# A nanobody interface, side chain by side chain

Our target was the sugar transport-related sRNA regulator N-term, from Thermoactinomycetaceae.

Target sequence: MNSIEHFLELRLHFQKVETHRSFEVSLEELAEILNCSTRNVRRLLKNMEKEGLVFWKPGGGRGRRSRLYFRCSLKKALLSHMEDLLRRGRYREAVDWIKREGLPAEVRDACFRKLLLEFSFPRIDWTDCIRMMEQSSGRFKPVLISSASGKWMIVEDGRSPAATPGRTRFSRMIKR

Starting nanobody, with both chains numbered sequentially: EVQLVESGGGLVQAGGSLRLSCVASGIGASISSMAWYRQPPGNERDWVATILVLGTDYADSVKGRFTVSRDNAKNTLYLQMNSLEPEDTATYYCWDFWDEIWGQGTLVTVSS

This is the structural model for those sequences.
């Protein structure tokens, strides 16, 4: 798990803490969230700070409480990480993040729209990624709209297509 | 509060070239997933080009003549338009897929 993934674990746990607002937290609490030792937490926080994800001020003489400050929102960090995963061809990992329990609906929906847009791009074969999304019992299903071009359209489950076959709301919403 | 501002429109003769810019500003602004649209006078807004993380695509009417690109350091999206035709006359808009916002538009007029 790299620095951005550790940051996302913290950011998700503290999702109600506003970006750019500092708060107090113990190293022990952070160690529980990240499932590691307090020594490892210090190393991970330094790495996150080096990457510009947090500002961290170690605790003073009153014990071990630190001040932590998130420099990035959960939504923007997740979008950025998912784009990096897409660039590296790690499509299943990108899909797995939007299925994460506890993810706020607004963030999940924004990230899901992002994936649907990228996967609908006609020059890339997304068949395996689309099948993985179907296997997750997700809200989205691929529909083949042109056998000649091999073009796929993704329809959000739980919402009826607004039109007959070949006229999908999603395809027009993307407005390529 | 992300904002998009297009520029670079103007009057150009058929066969000429023009480069449009779209600058994204504001906290959290990103140009990684963007599109160009155009609205000819008296008509609906038509898709022109899209640039995403995994690829770029163009409307058939502009393929080979238009090129979309971005400069991440300047947070700027570009549309290079070559071999312009009178049918390319329109107000051109950029669209941001992350924040789902439009720019204000920039007018391109292609005279014969």
């Amino acid at each position: 798990m790299n620095s951005i993934e550790h940051f996302l674990e913290l950011r998700l746990h503290f999702q109600k803490v506003e970006t750019h607002r500092s708060f107090e937290v113990s190293l022990e609490e952070l160690a529980e969230i990240l499932n590691c030792s307090t020594r490892n937490v210090r190393r991970l926080l330094k790495n996150m700070e080096k990457e510009g994800l947090v500002f961290w001020k170690p605790g003073g003489g009153r014990g071990r409480r630190s001040r932590l400050y998130f420099r990035c929102s959960l939504k923007k960090a997740l979008l950025s990480h998912m784009e990096d995963l897409l660039r590296r061809g790690r499509y299943r990992e990108a899909v797995d993040w939007i299925k994460r329990e506890g993810l706020p609906a607004e963030v999940r929906d924004a990230c899901f729209r992002k994936l649907l847009l990228e996967f609908s791009f006609p020059r890339i074969d997304w068949t395996d990624c689309i099948r993985m999304m179907e296997q997750s019992s997700g809200r989205f299903k691929p529909v083949l709209i042109s056998s000649a071009s091999g073009k796929w359209m993704i329809v959000e489950d739980g919402r009826s297509p607004a039109a007959t076959p070949g006229r999908t709301r999603f395809s027009r919403m993307i407005k390529r | 509060e992300v904002q998009l501002v297009e520029s670079g429109g103007g009057l150009v003769q058929a066969g000429g070239s023009l480069r449009l810019s779209c600058v994204a500003s504001g906290i959290g602004a990103s140009i990684s997933s963007m599109a160009w649209y155009r609205q000819p006078p008296g008509n609906e807004r038509d898709w022109v080009a899209t640039i995403l993380v995994l690829g770029t695509d163009y409307a058939d009417s502009v393929k080979g003549r238009f090129t979309v690109s971005r400069d991440n350091a300047k947070n700027t999206l570009y549309l290079q338009m070559n071999s312009l035709e009178p049918e390319d006359t329109a107000t051109y808009y950029c669209w941001d897929f992350w924040d789902e916002i439009w720019g204000q538009g920039t007018l391109v007029t292609v005279s014969s």

Every structure and binding outcome here was predicted by computation, not measured.

## CDR2 and the acidic end of CDR3

Let's begin with V53W+L54D, which made the predicted interaction far weaker relative to the starting design, our first running best. The binder's V53 had rested against the target's E83, R87 and E118, and its L54 against L86, E118, I124 and W126. The mutant gave no reliable pose, so we could only infer a cause: tryptophan may have been too bulky, or aspartate unwelcome in a greasy patch beside a glutamate.

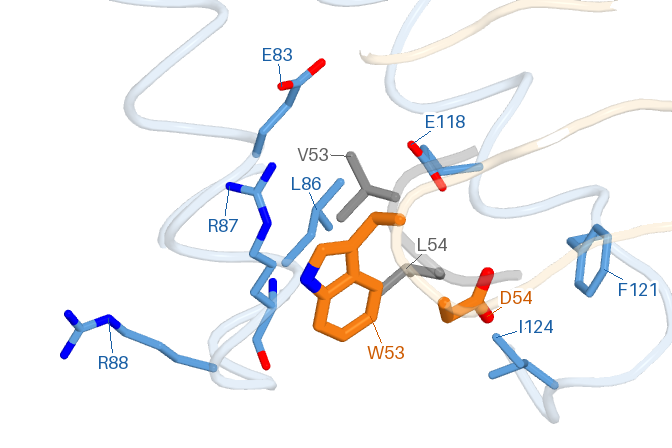
V53W+L54D is laid onto the earlier pose near the target's E83, R87 and E118, with old side chains gray, new ones orange and target residues blue. Throughout, dashed lines are the polar contacts of just the one model drawn; the discussion ignores those that don't recur across predictions.

Next we looked at G55K+D57K, and the prediction was sharply reduced binding. The binder's G55 had only grazed the target's F121, while D57 lay against that ring. Two long, positive side chains changed both the shape and the charge of the loop, but without a dependable pose we could blame neither one.

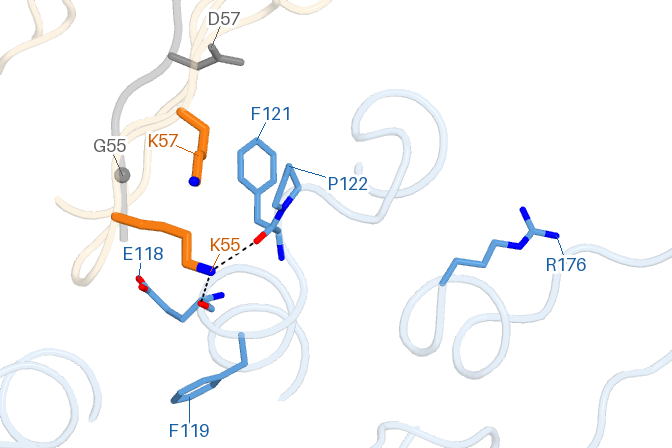
G55K+D57K is shown with the target's E118, F121 and R176.

Predicted binding after E100Q was much worse than that of the running best. E100, in the binder's CDR3, had formed a salt bridge with the target's R113. Glutamine kept nearly the same shape without the charge, and the complex could no longer be modelled confidently. That suggested the charge itself mattered.

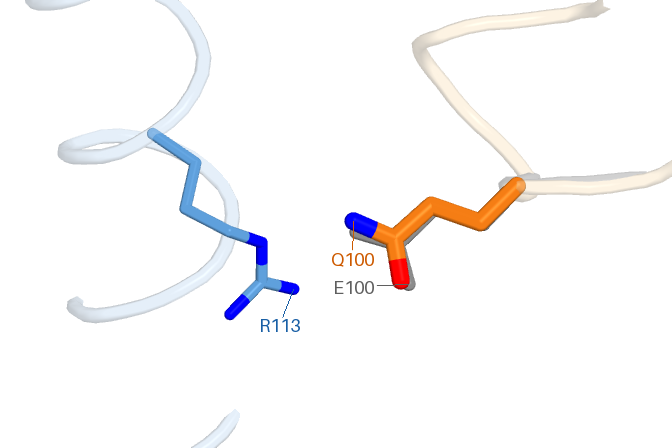
E100Q is laid onto the earlier pose beside the target's R113.

Now a word on L54V: it greatly weakened predicted affinity. The binder's leucine had reached the target's L86, I124 and W126, whereas the valine design found no convincing placement. Valine, though still hydrophobic, was shorter and branched closer to the backbone, so reach or shape probably counted here. The starting design remained the running best.

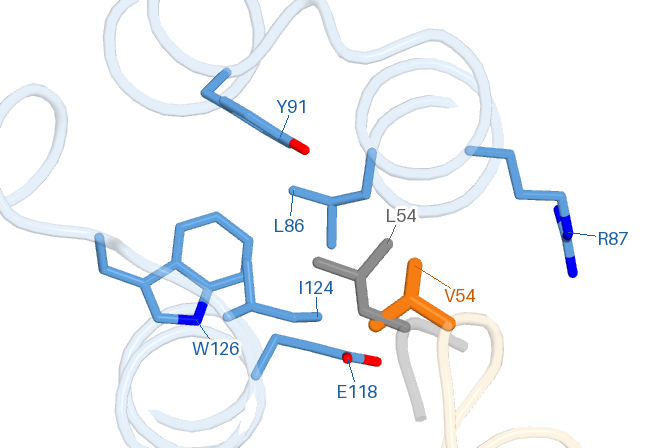
L54V is laid onto the earlier pose among the target's L86, E118, I124 and W126.

## CDR3 beside the target's K114 and L117

When W98D was applied to the binder, predicted binding went up. The tryptophan had lain along the target's K76, L79, S80 and E83, with a hydrogen bond to E83. Aspartate kept the L79 contact and formed a salt bridge with the target's K114, so a charge pair seemed to be worth more than the broad ring. The pose also moved: the binder's S32 gained a hydrogen bond to K114, its L54 traded the target's I124 for Y91, and its W47 stopped packing against R176. We carried W98D forward.

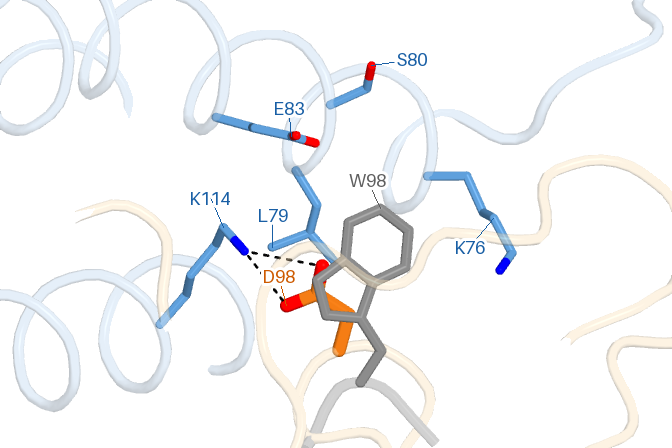
W98D is shown with the target's K76, L79, E83 and K114.

Relative to this new running best, D98Y made the modelled interaction far weaker. Tyrosine could not supply the salt bridge to the target's K114, and no trustworthy pose emerged. Losing that pair was plausibly only part of the story, because the uncharged tryptophan had supported a pose at the same position.

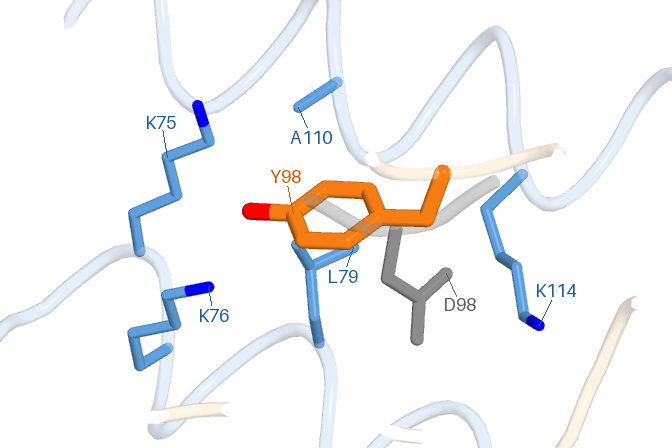
D98Y is shown with the target's K76, L79 and K114.

We then looked at F97L, which was predicted to reduce binding severely. The binder's phenylalanine had touched both L117 and I174 of the target. Leucine kept L117 and added a backbone hydrogen bond to R113, but lost I174. As the pose shifted, the binder's S32 let go of the target's K114, and its L52 of F121, and new contacts elsewhere did not compensate. The larger ring may have been needed to span that hydrophobic surface.

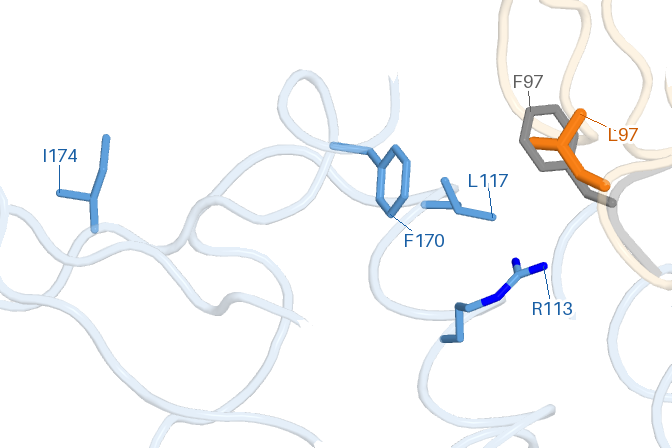
F97L is shown with the target's R113, L117, F170 and I174.

## Contacts across the three loops

After T50G+L54P, computed binding was far worse than that of the running best. The binder's T50 had leaned on the target's F121, and its L54 had both packed against a hydrophobic patch and made a backbone hydrogen bond to E118. Glycine removed a side chain, and proline removed a backbone hydrogen bond donor. Either might have explained why no credible pose was found.

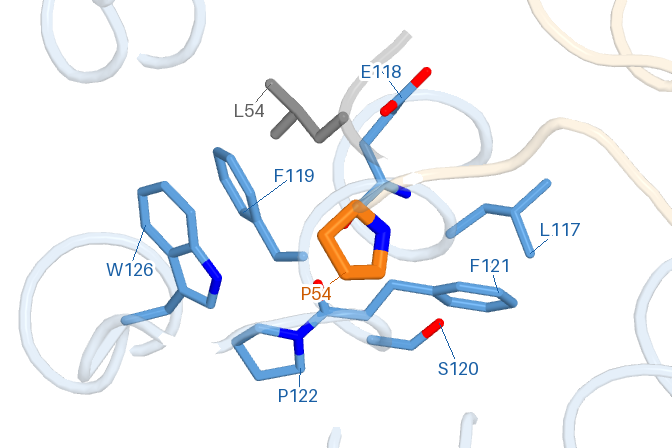
L54P is laid onto the earlier pose near the target's E118, F121 and W126.

As for S32D, in CDR1, it weakened expected affinity by a wide margin. The binder's serine had sat against the target's E83 while hydrogen bonding to K114. You might have expected aspartate to suit that lysine, but it also brought a negative charge next to the glutamate. Repulsion was a reasonable guess, though there was no reliable structure to check.

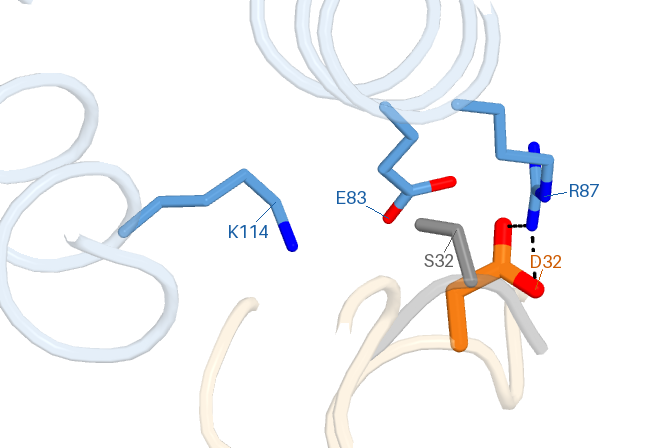
S32D is shown with the target's E83, R87 and K114.

With E100D applied, predicted binding went down steeply. The binder kept its charge, but in a shifted pose the shorter side chain paired with the target's R159 instead of R113, and the binder's L54 lost the target's W126. Together with E100Q, this suggested that the position needed both the charge and the length of glutamate.

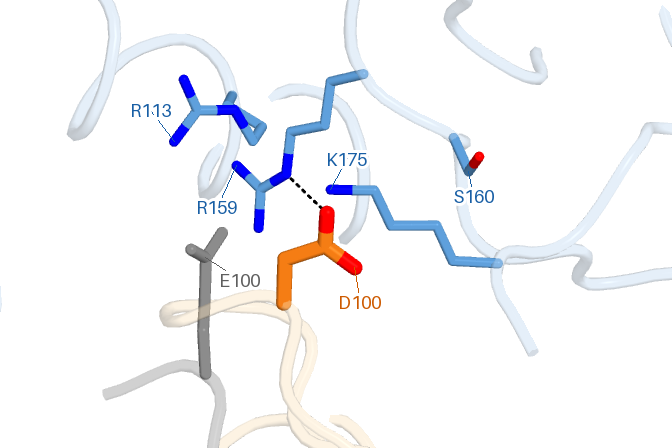
E100D is shown with the target's R113 and R159.

Relative to the running best, L52A+D57K made the predicted interaction stronger. The binder's L52 had touched the target's L117, E118 and F121, and alanine kept only F121. At binder position 57, lysine gave up F121 and hydrogen bonded to the backbone of the target's M173. In the adjusted pose, the binder's W47 and F97 both met M173, and F97 also reached F170, although L54 lost the target's Y91.

Perhaps the smaller residue let the binder settle differently while lysine reached a new partner, but neither mutation was tested alone. Notice that D57K had fared badly alongside G55K in an earlier background. Both mutations joined W98D in the running best.

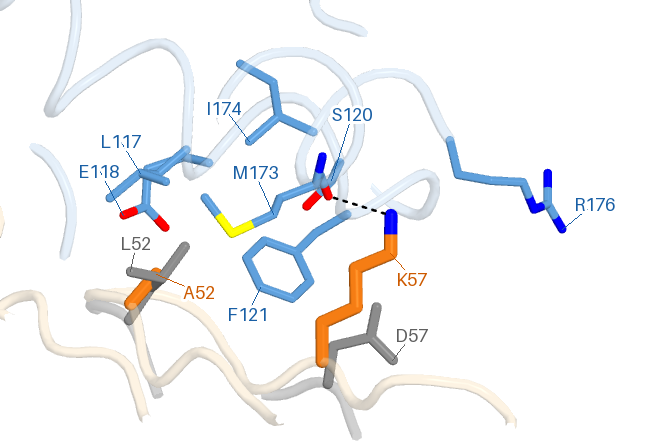
L52A+D57K is shown with the target's L117, E118, F121 and M173.

Next came G55N+D98Y, and the prediction was greatly reduced binding. The binder's G55 had just brushed the target's E118 and F121, while D98 held the salt bridge to K114. The mutant could not be placed with confidence. D98Y had already been costly alone, so this design told us little about asparagine.

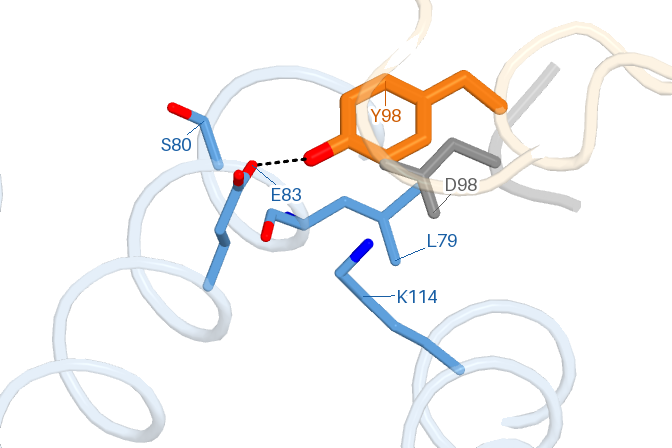
D98Y is shown with the target's L79, E83 and K114.

## CDR2 at the target's E118, with CDR3 alongside

Modelled binding after V53P was much poorer than that of the running best. The binder's valine had packed against the target's E83, L86, R87 and E118, with a backbone hydrogen bond to E118. Proline kept only E83 and R87, and its backbone bonded to R87 instead. The pose moved, and the binder's W47 and F97 both lost the target's M173. Proline's missing amide hydrogen offered a likely explanation for the broken link to E118.

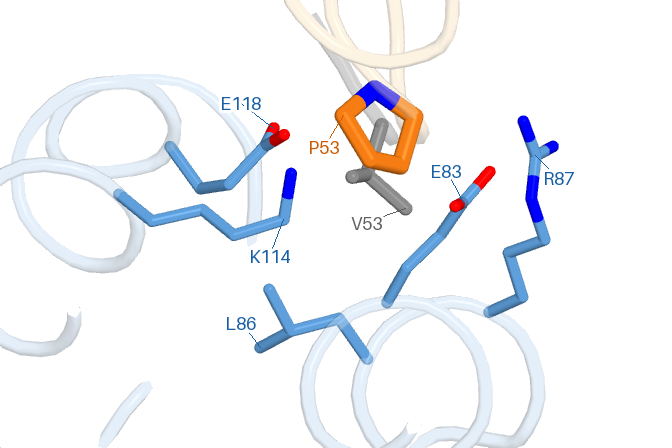
V53P is shown with the target's E83, L86, R87 and E118.

A word on L54R+E100Y: it weakened predicted affinity drastically, leaving no dependable pose. The binder's L54 had touched the target's E118 and W126, and its E100 by now paired with both K75 and R113. Arginine put a charge in place of a hydrophobic contact, and tyrosine removed the charge behind those salt bridges. Both positions had been sensitive to gentler mutations, so either could have been responsible.

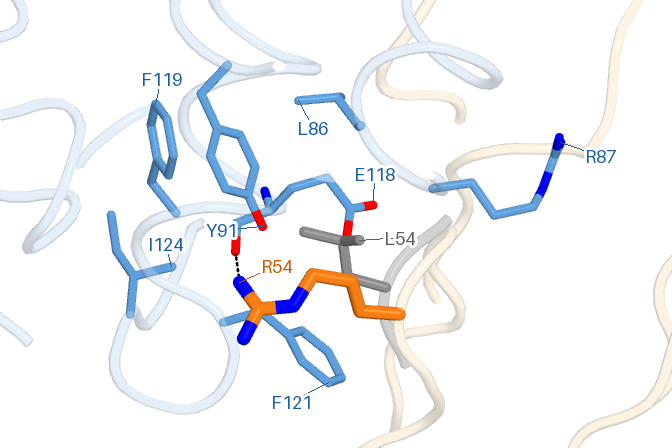
L54R is shown with the target's L86, Y91, E118 and I124.

When A52Y+V53P was applied, computed binding fell a long way. At binder position 52, tyrosine touched the target's E118, where alanine had touched F121. Proline again exchanged the backbone bond to E118 for one to R87. In the altered pose, the binder's W47 and F97 left the target's M173, and its L54 left W126. Much of this echoed V53P alone, so tyrosine's share remained unclear.

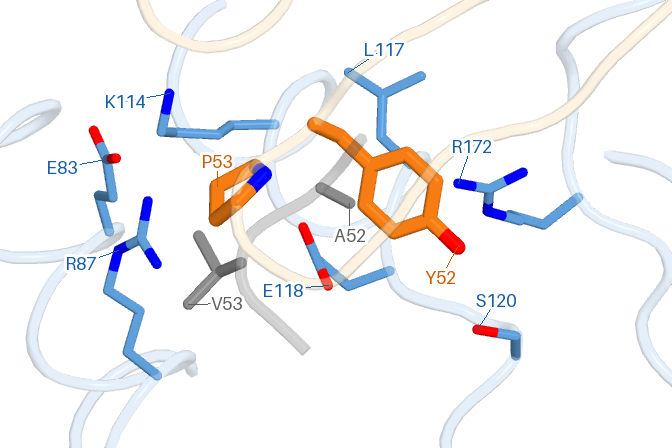
A52Y+V53P is shown with the target's E83, R87, L117 and E118.

Relative to the running best, V53I+D98Y made the predicted interaction far weaker. The binder's I53 kept most of valine's contacts, including the backbone bond to the target's E118, but lost L86. Its Y98 still touched the target's L79 but lost K114. The pose shifted, and even relieving a close approach of like charges, the binder's R70 and the target's R87, did not compensate. The missing salt bridge was the likelier cause, although V53I was never tested alone.

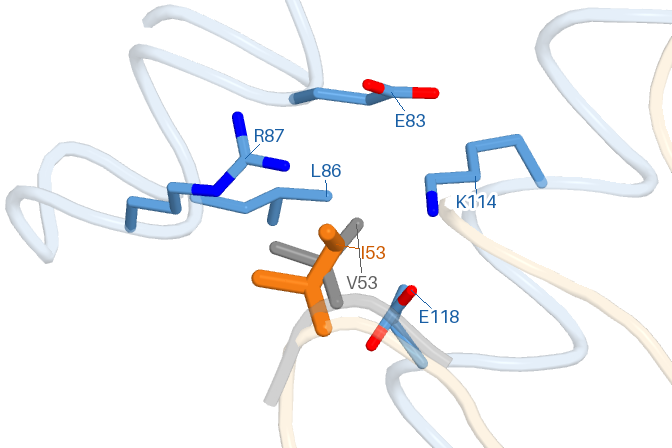
V53I is shown with the target's E83, L86, R87 and E118.

## The whole interface

The best design overall carried L52A+D57K+W98D. It was predicted to bind far better than the starting nanobody, with moderate confidence in the modelled interface.

Its sequence was: EVQLVESGGGLVQAGGSLRLSCVASGIGASISSMAWYRQPPGNERDWVATIAVLGTKYADSVKGRFTVSRDNAKNTLYLQMNSLEPEDTATYYCWDFDDEIWGQGTLVTVSS

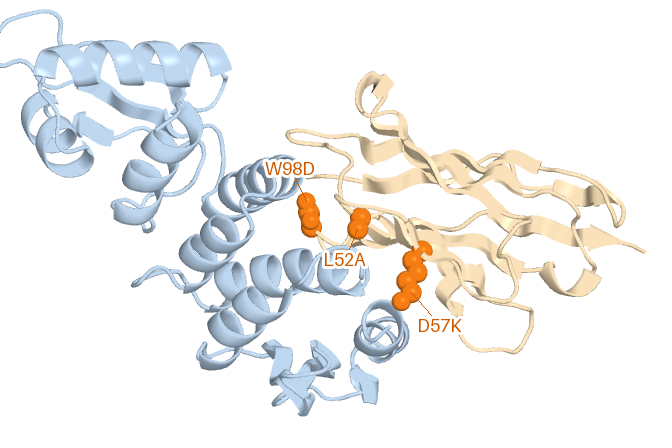
The final complex is shown with the target pale blue, the binder pale orange and the mutated side chains as orange spheres.

So what did this target want? In CDR3, the predictions favored acidic side chains facing the target's positive ones: D98 with K114, D99 with K76, and a full-length glutamate at 100 with K75 and R113, though D99 was never varied. Beside them, the binder's aromatic F97 covered the target's L117, F170 and M173.

In CDR2, they favored the hydrophobic V53 and L54, both with backbone bonds to the target's E118, and a small A52 together with a long K57, supported only as a pair. In CDR1, the small, neutral S32 suited the space between the target's E83 and K114.

The predictions argued against proline at binder position 53, an acid at 32, tyrosine at 98, and every replacement tried at 54. They also warned against assuming that conservative mutations were safe, since L54V, F97L, E100Q and E100D each carried a large predicted cost.